The target is a leucine rich repeat variant from a marine sediment metagenome, possibly a single domain of the protein.

Target sequence: MLKDVFKPAASKSNGSKTPKFYNQEKNRCIDDMATHSNAAVRSAIASNDHTPTKVLVSMLEKEQDKTVLRLAIMNDKMPRKAVAKFVNDESDRRVEWFADDSTMIKHFKQ

Starting nanobody, numbered sequentially along the chain: QVQLVESGGGSVQAGGSLRLSCAASGNVRSVKTSGWFRQGPGKEREGVASIVTSNGNTYYTDSVKGRFTISQDNAKNTIYLQMNSLKPEDTAMYFCAGARVSMGGLIEAEFYKYWGRGTQVTVSS

Here is the predicted structure of the unmutated complex.
């Protein structure tokens, strides 16, 4: 149910309310796809040029599929600092998945 | 936990050579890329060379390419930096570093988890 009410009379905030409400629904859809049970759906989000940086960082923190995680790491919008934190976390065994994964070269050269 | 200890630094005249060594101990299998870094007076630390443990792939910055050679002896858990045709500009504290990921061309310090204390190289003209 749309909870944003338009102000009556000279209210012209419809445009601002409408973009805000639309962006919230789009962001929720992206979040659902980033956590989808199907790895192919998550891979599409991880490799998309328009995926928000916040979503990519969340995927880096939580993803348990090597292919999806590699795509997220290689996304041009993934922050270098987030990847550096990931590879330096000695408690995170997922780093071992990339022991000889040469495709990560592209991301780390920034 | 990995410990890295550099040795082989010293003073040399321009045109001379030095060989740096970096001995690794502890959980050495976690080191997948090794690198040499240097920090000159008043300068930021910069990557010099890197080598990938599993395949021996090497990378050098332009300022040292053709003069420096990084190598490894995995049986001794040691990496080396052979520095030839040394210039006064090569004067710096040299650090050995290790990263937990296998990456060709990895010279960005922020991706290296393990660091030695450094060894001084001074090149006089």
């Amino acid at each position: 149910m749309l909870k944003d009410v338009f102000k009556p009379a000279a209210s012209k905030s419809n445009g601002s309310k409408t973009p805000k409400f639309y962006n919230q629904e789009k962001n929720r859809c992206i979040d659902d796809m980033a956590t989808h049970s199907n790895a192919a759906v998550r891979s599409a989000i991880a490799s998309n040029d328009h995926t928000p940086t916040k979503v990519l960082v969340s995927m880096l923190e939580k993803e348990q599929d090597k292919t999806v995680l590699r795509l997220a790491i290689m996304n041009d919008k993934m922050p270098r600092k987030a990847v550096a934190k990931f590879v330096n976390d000695e408690s995170d065994r997922r780093v071992e998945w990339f022991a000889d994964d040469s495709t990560m070269i592209k991301h780390f050269k920034q | 936990q990995v410990q890295l200890v550099e040795s082989g630094g010293g003073s040399v005249q321009a045109g001379g050579s030095l060989r740096l060594s970096c001995a690794a101990s502890g959980n050495v299998r976690s080191v997948k890329t090794s690198g040499w870094f240097r920090q000159g007076p008043g300068k930021e630390r910069e990557g010099v060379a890197s080598i990938v443990t599993s395949n021996g792939n090497t990378y050098y910055t332009d300022s040292v390419k053709g003069r420096f050679t990084i190598s490894q002896d995995n049986a001794k858990n040691t990496i080396y930096l052979q520095m030839n045709s040394l210039k006064p500009e090569d004067t710096a504290m040299y650090f050995c570093a290790g990263a937990r990921v296998s990456m060709g061309g990895l010279i960005e310090a922020e991706f290296y988890k393990y660091w030695g204390r450094g060894t001084q190289v001074t090149v006089s003209s």

All structures and binding effects here are computational predictions, with no experimental measurement behind them.

## Variant 1: N55S, S102A, G104P

The calculation favors N55S, S102A and G104P together. In the binder's CDR3, G104 only grazes target I105 and K109, whereas proline rests against I105 and may also stiffen the loop. A102 gives up serine's side-chain hydrogen bond to target A99 but keeps the bond between their backbones. Binder position 55, in CDR2, has no steady contact either way. Proline is a plausible source of the gain, though no change is isolated. This variant becomes the parent.

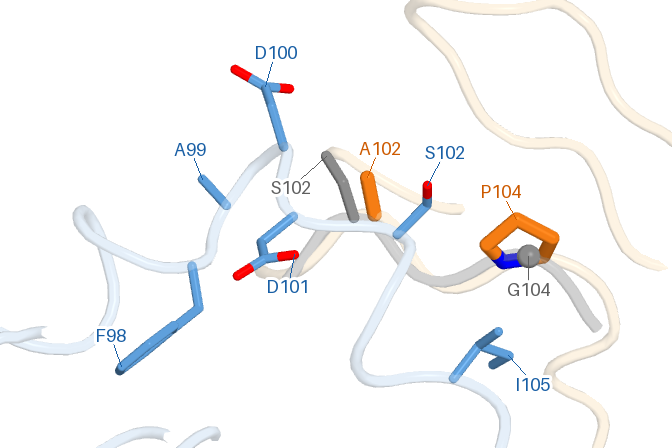
S102A and G104P near target A99 and I105, with old side chains gray, new ones orange and target residues blue. Here and below, any dashes link polar atoms that lie close in one sampled model; a bond that most other predictions lack is treated as absent in the text.

## Variant 2: R100P, F111L, Y112F

R100P, F111L and Y112F, all in CDR3, are strongly disfavored, and no reliable binding arrangement emerges. In the parent, binder R100 hydrogen-bonds to the backbone of target V87 and D89 and lies against E90 and V95. Proline cannot supply those bonds. Binder F111 nestles among target R80, V83, A84 and F108, a surface that leucine may cover less fully. Binder Y112 merely brushes target N88.

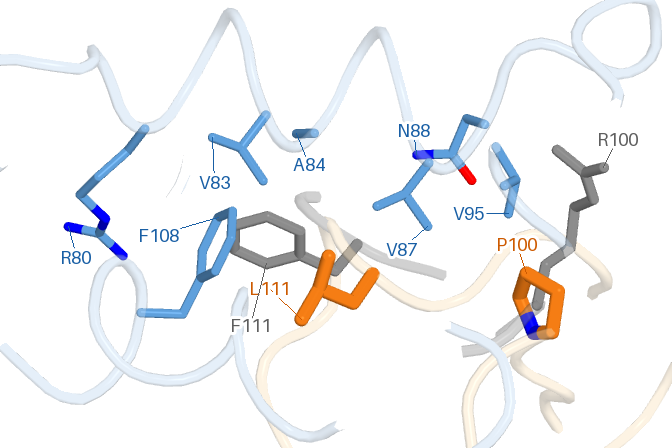
R100P and F111L beside target V83, V87, V95 and F108.

## Variant 3: F111L, Y114K

With F111L and Y114K, the variant is again strongly disfavored. The complex is too uncertain to read, even with binder R100 intact. Besides losing the ring at 111, the binder loses Y114, which leans on target E90 and hydrogen-bonds to it. Lysine could in principle pair with that glutamate, but complementary charge does not rescue this combination.

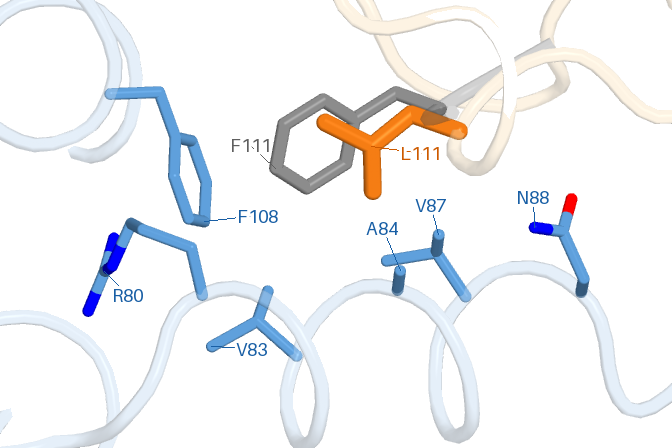
F111L near target R80, V83, A84 and F108.

## Variant 4: K32R, F111L, Y114F

The calculation strongly disfavors K32R, F111L and Y114F, leaving their placement on the target unresolved. Binder K32, in CDR1, touches target A99, and arginine preserves its charge. F114 keeps a ring but lacks the hydroxyl for bonding to target E90. The recurrence of F111L suggests that its aromatic ring matters, although it always comes with other changes.

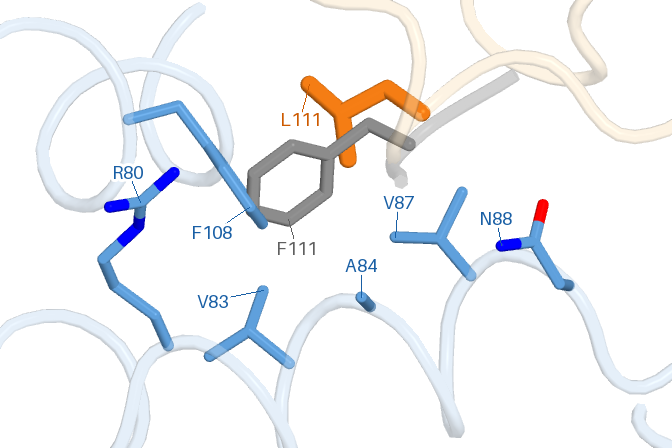
F111L with target V83, A84, V87 and F108.

## Variant 5: R100K, F111E, Y114R

Combining R100K, F111E and Y114R is strongly disfavored, with no dependable model of the complex. Glutamate at 111 would bring a charge to the largely nonpolar patch around target V83, A84 and F108. Lysine at 100 stays positive but lacks arginine's broad guanidinium group, which can bridge neighboring backbone carbonyls. The tyrosine that meets target E90 is also gone.

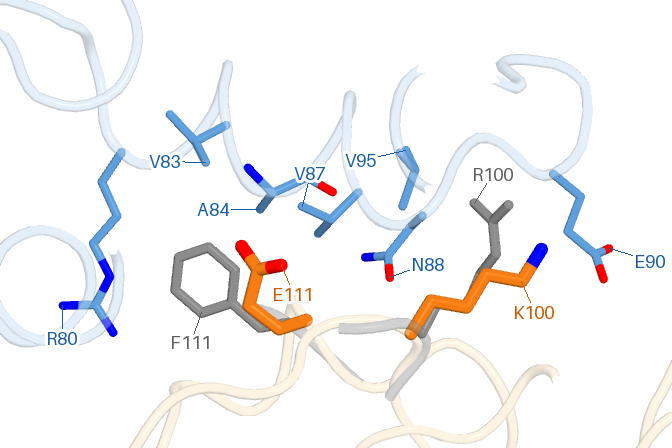
R100K and F111E laid onto the parent's pose, near target V83, A84, V87 and E90.

## Variant 6: Y59E, R100N, M103I

Y59E, R100N and M103I are heavily disfavored as a set, and the docking becomes uncertain. Asparagine can donate hydrogen bonds, but is probably too short to reach the backbone of target V87 and D89 as arginine does. Isoleucine puts a branched side chain where binder M103 meets target F108. Binder Y59, in CDR2, has no regular contact to lose.

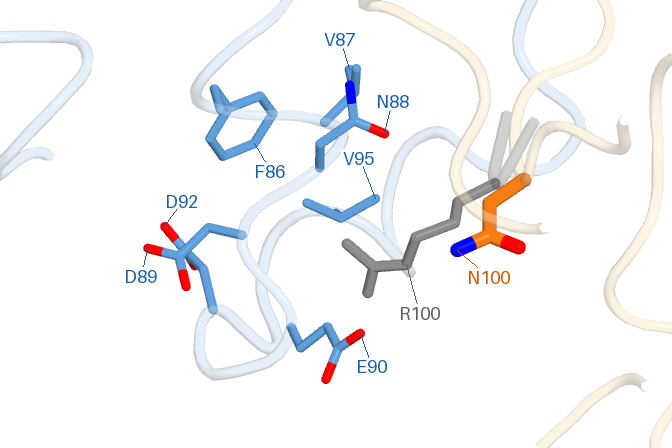
R100N facing target V87, D89, E90 and V95.

## Variant 7: G105Q, Y114Q

The pair G105Q and Y114Q is strongly disfavored by the calculation, which finds no convincing way to dock it. Binder G105 has only a glancing contact with target K109, but glycine permits backbone turns that other residues resist, so it may shape CDR3. Glutamine at 114 remains polar while giving up the flat ring that lies against target E90.

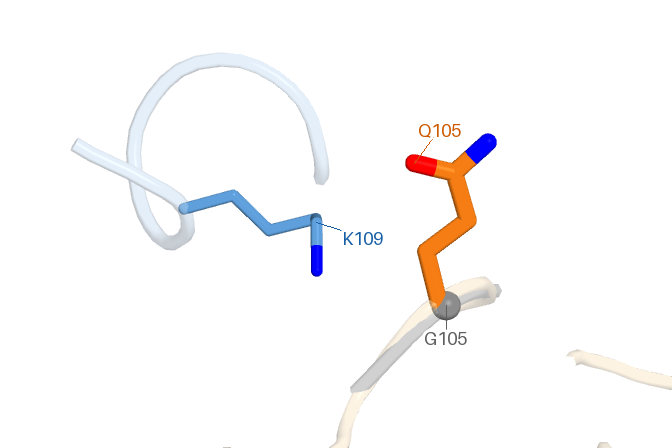
G105Q laid onto the parent's pose, near target K109.

## Variant 8: V101K, L106K

Introducing V101K and L106K gives a strongly disfavored variant without a trustworthy bound structure. Binder V101 sits against target V87, a pairing of small hydrocarbon side chains. Lysine there would probably have to shed water from its charge with little compensation. Binder L106 makes no steady target contact in the parent, so the contacts say little about its role.

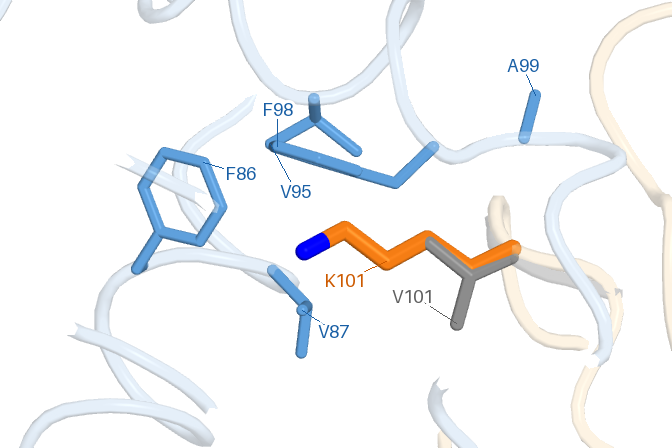
V101K laid onto the parent's pose, near target V87, V95 and F98.

## Variant 9: V101N, P104H, G105L

The calculation weighs heavily against V101N, P104H and G105L, and cannot place this binder reliably. Asparagine is close to valine in size, so the difficulty beside target V87 may be polarity, as with lysine. The other changes remove the proline touching target I105 and the adjacent glycine, and could reshape the loop.

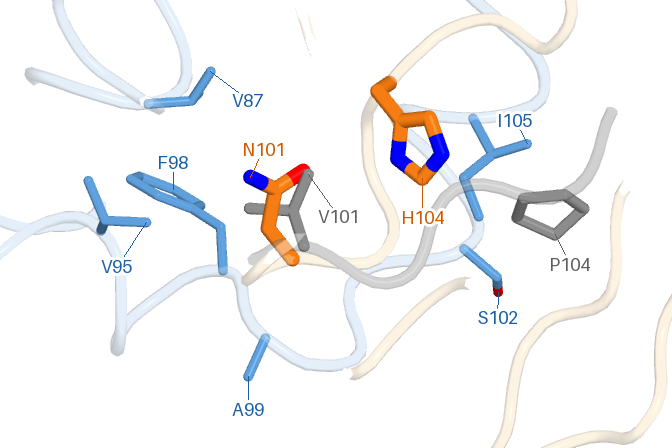
V101N and P104H near target V87, F98 and I105.

## Variant 10: S54G, E110W

S54G with E110W is strongly disfavored, and the binding mode is left in doubt. In the parent, binder E110 forms a salt bridge with target R80, touches A84 and hydrogen-bonds through its backbone to N88. Tryptophan removes the charge and may be too bulky beside this helix. Binder S54, in CDR2, has no stable contact, though glycine could loosen its loop.

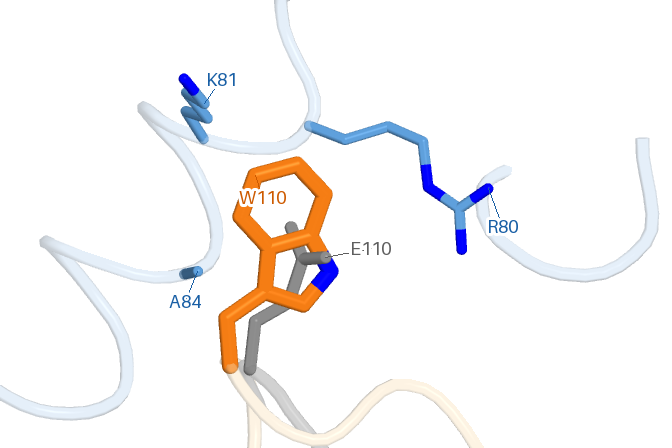
E110W beside target R80, K81 and A84.

## Variant 11: Y59R, R100D, Y114G

For Y59R, R100D and Y114G, the result is strongly disfavored, with no credible complex to inspect. Aspartate at 100 cannot replace arginine's hydrogen-bond donors and would put negative charge near target D89 and E90. Glycine at 114 removes another side chain that meets E90. Binder position 59 lies outside the parent's steady contacts.

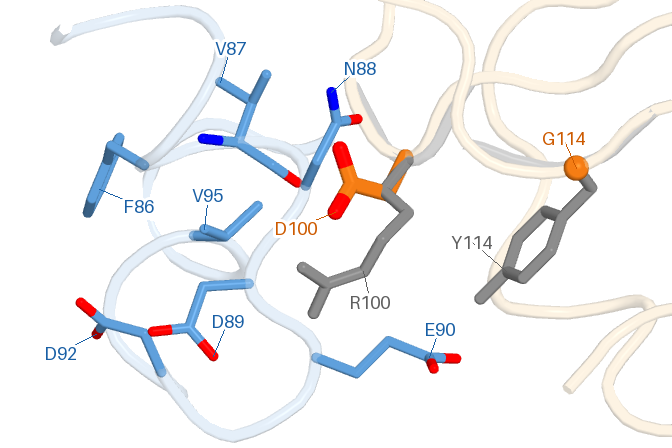
R100D and Y114G laid onto the parent's pose, near target V87, D89 and E90.

## Variant 12: M103V, P104M, Y114A

M103V, P104M and Y114A are disfavored, though less severely. Binder V103 keeps the contact with target F108 and adds I105, but M104 only skims I105 and K109, where proline sat firmly against I105. A114 loses its hold on target E90, and binder R100 no longer rests on that residue either. The complex can therefore be modelled without Y114, but the thinner contact around E90 plausibly contributes to the decline.

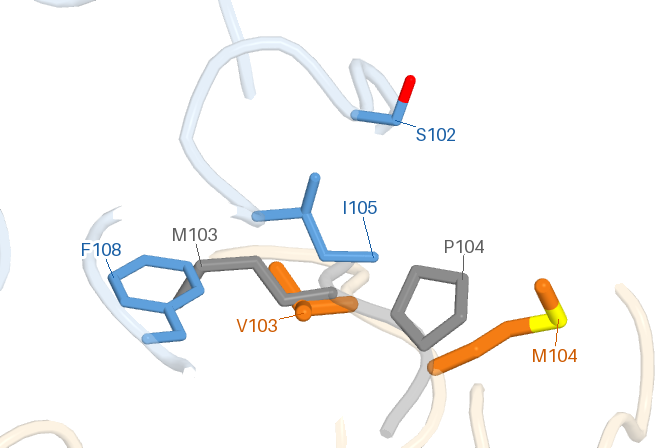
M103V and P104M near target I105 and F108.

## Variant 13: A99G, E110I

The calculation favors the binder changes A99G and E110I. Isoleucine gives up the salt bridge to target R80, lies against K81 and A84, and retains the backbone hydrogen bond to N88. Meanwhile, binder E108 takes over the salt bridge with R80. The design thus seems to gain nonpolar packing while still pairing that charge. Binder position 99 has no steady contact before or after, so any effect is probably indirect. This is the new parent.

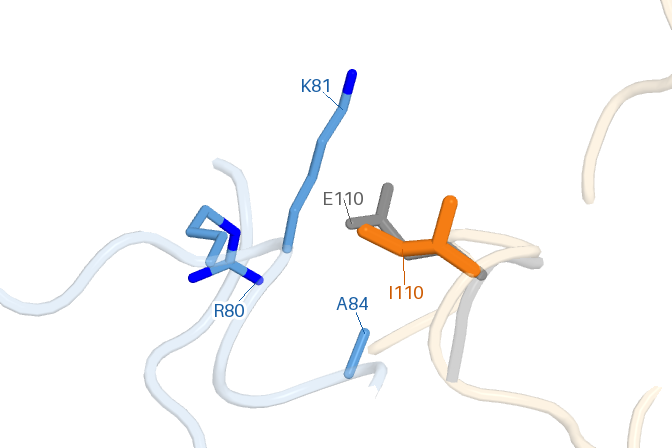
E110I beside target R80, K81 and A84.

## Variant 14: A102L, I110N, Y112P

Together, A102L, I110N and Y112P are strongly disfavored, and no well-defined complex results. Asparagine at 110 offers neither isoleucine's hydrocarbon surface for target K81 and A84 nor glutamate's charge. Leucine could crowd the close backbone pairing between binder position 102 and target A99. Proline at 112 could bend the stretch of CDR3 that runs past target N88.

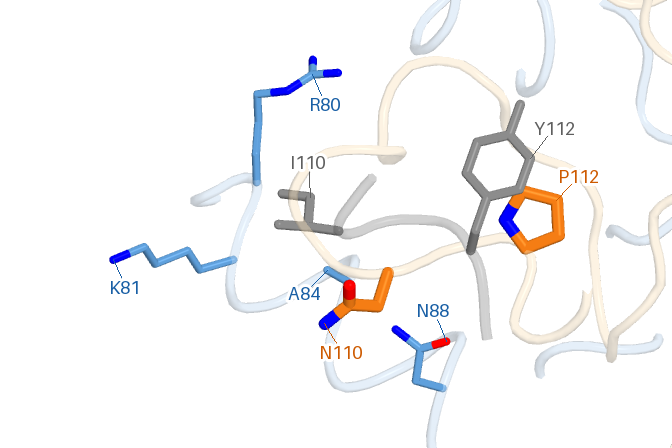
I110N and Y112P near target K81, A84 and N88.

## Variant 15: A102S, I107V, I110L

A102S, I107V and I110L are favored by the calculation. Restored binder S102 keeps the backbone pairing with target A99, regains its side-chain bond there and also hydrogen-bonds to target D100. Binder V107 settles against target F108, where I107 had no steady contact. L110 preserves isoleucine's contacts. Elsewhere, binder E108 gains a hydrogen bond to target Q110, and binder F111 reaches target H107. The benefit may be spread across the loop, and all three changes carry forward into the new parent.

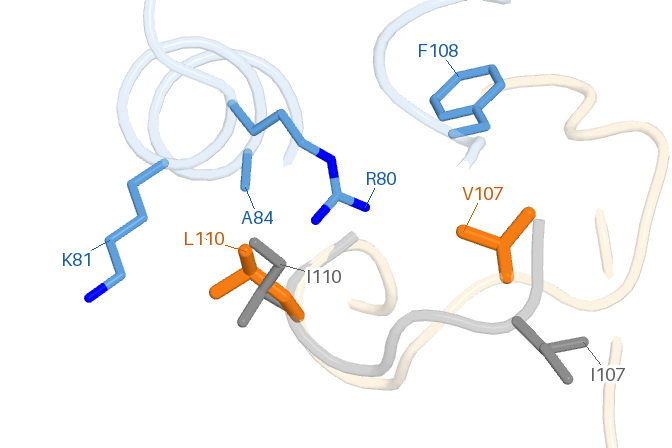
I110L and I107V near target K81, A84 and F108.

## Variant 16: S54G, V107I, F111I

The set S54G, V107I and F111I is strongly disfavored. Binder I111 keeps contact with target F108 but loses R80, V83, A84 and H107. Binder I107 now touches target I105 and K109 as well as F108, and binder M103 and E108 also gain contacts. However, binder V101 parts from target F108, binder E108 loses its bond to Q110, and G54 drops a faint contact with target D100. The added contacts apparently cannot make up for the surface that phenylalanine covered.

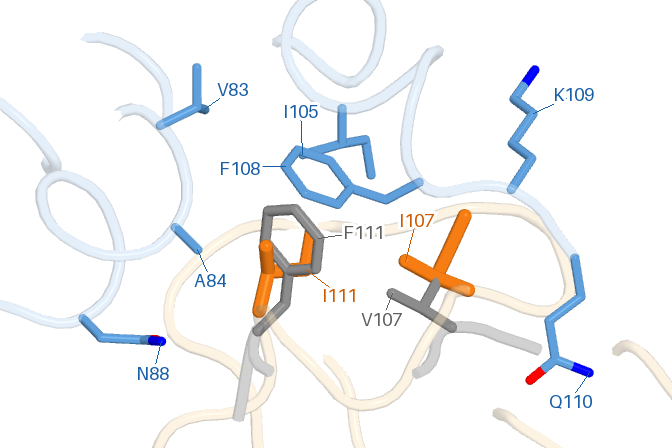
F111I and V107I near target V83, A84, I105 and F108.

## Variant 17: K32M, R100Y, Y112H

The calculation strongly disfavors K32M, R100Y and Y112H, and the bound orientation is uncertain. Tyrosine at 100 is large, but its hydroxyl is unlikely to reproduce arginine's bonds to target V87 and D89. The other changes affect the binder's contact with target A99 and its light touch on N88. Like every replacement of R100 tried, this one is never seen alone.

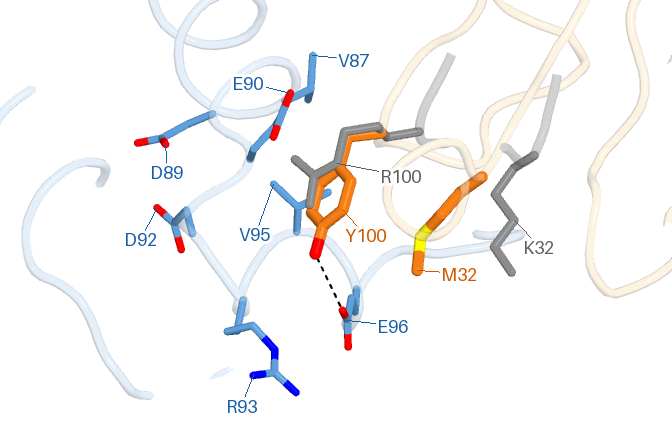
R100Y and K32M near target V87, D89, E90 and V95.

## The resulting design

The best design is variant 15: QVQLVESGGGSVQAGGSLRLSCAASGNVRSVKTSGWFRQGPGKEREGVASIVTSSGNTYYTDSVKGRFTISQDNAKNTIYLQMNSLKPEDTAMYFCAGGRVSMPGLVEALFYKYWGRGTQVTVSS

It differs from the start by N55S, A99G, G104P, I107V and E110L. The calculation strongly favors it over the starting nanobody, and its interface is predicted with confidence.

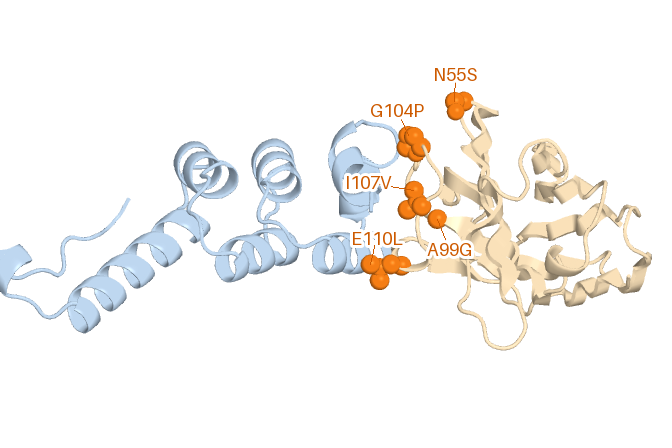
The whole final complex, with the target pale blue, the binder pale orange and side chains that differ from the start as orange spheres.

## What this target wants

The predictions favor an interface carried mainly by CDR3, with binder R100 and F111 as its likeliest anchors. Arginine at 100 donates hydrogen bonds to the backbone of target V87 and D89, while the ring at 111 spans the patch around target V83, A84 and F108. Every variant replacing either is strongly disfavored, although always alongside other changes.

Around these anchors, the favored design offers modest nonpolar side chains: V101 for target V87, M103 and V107 for target F108, P104 for target I105, and L110 for target K81 and A84. Its polar groups have specific partners, with binder S102 at target A99 and D100, binder E108 at target R80 and Q110, and binder Y114 at target E90.

The predictions caution against polar or charged residues at binder position 101, tryptophan or asparagine at 110, and loss of G105 or Y114. They also suggest that a salt bridge can be traded for packing when a neighboring residue takes over the charged partner.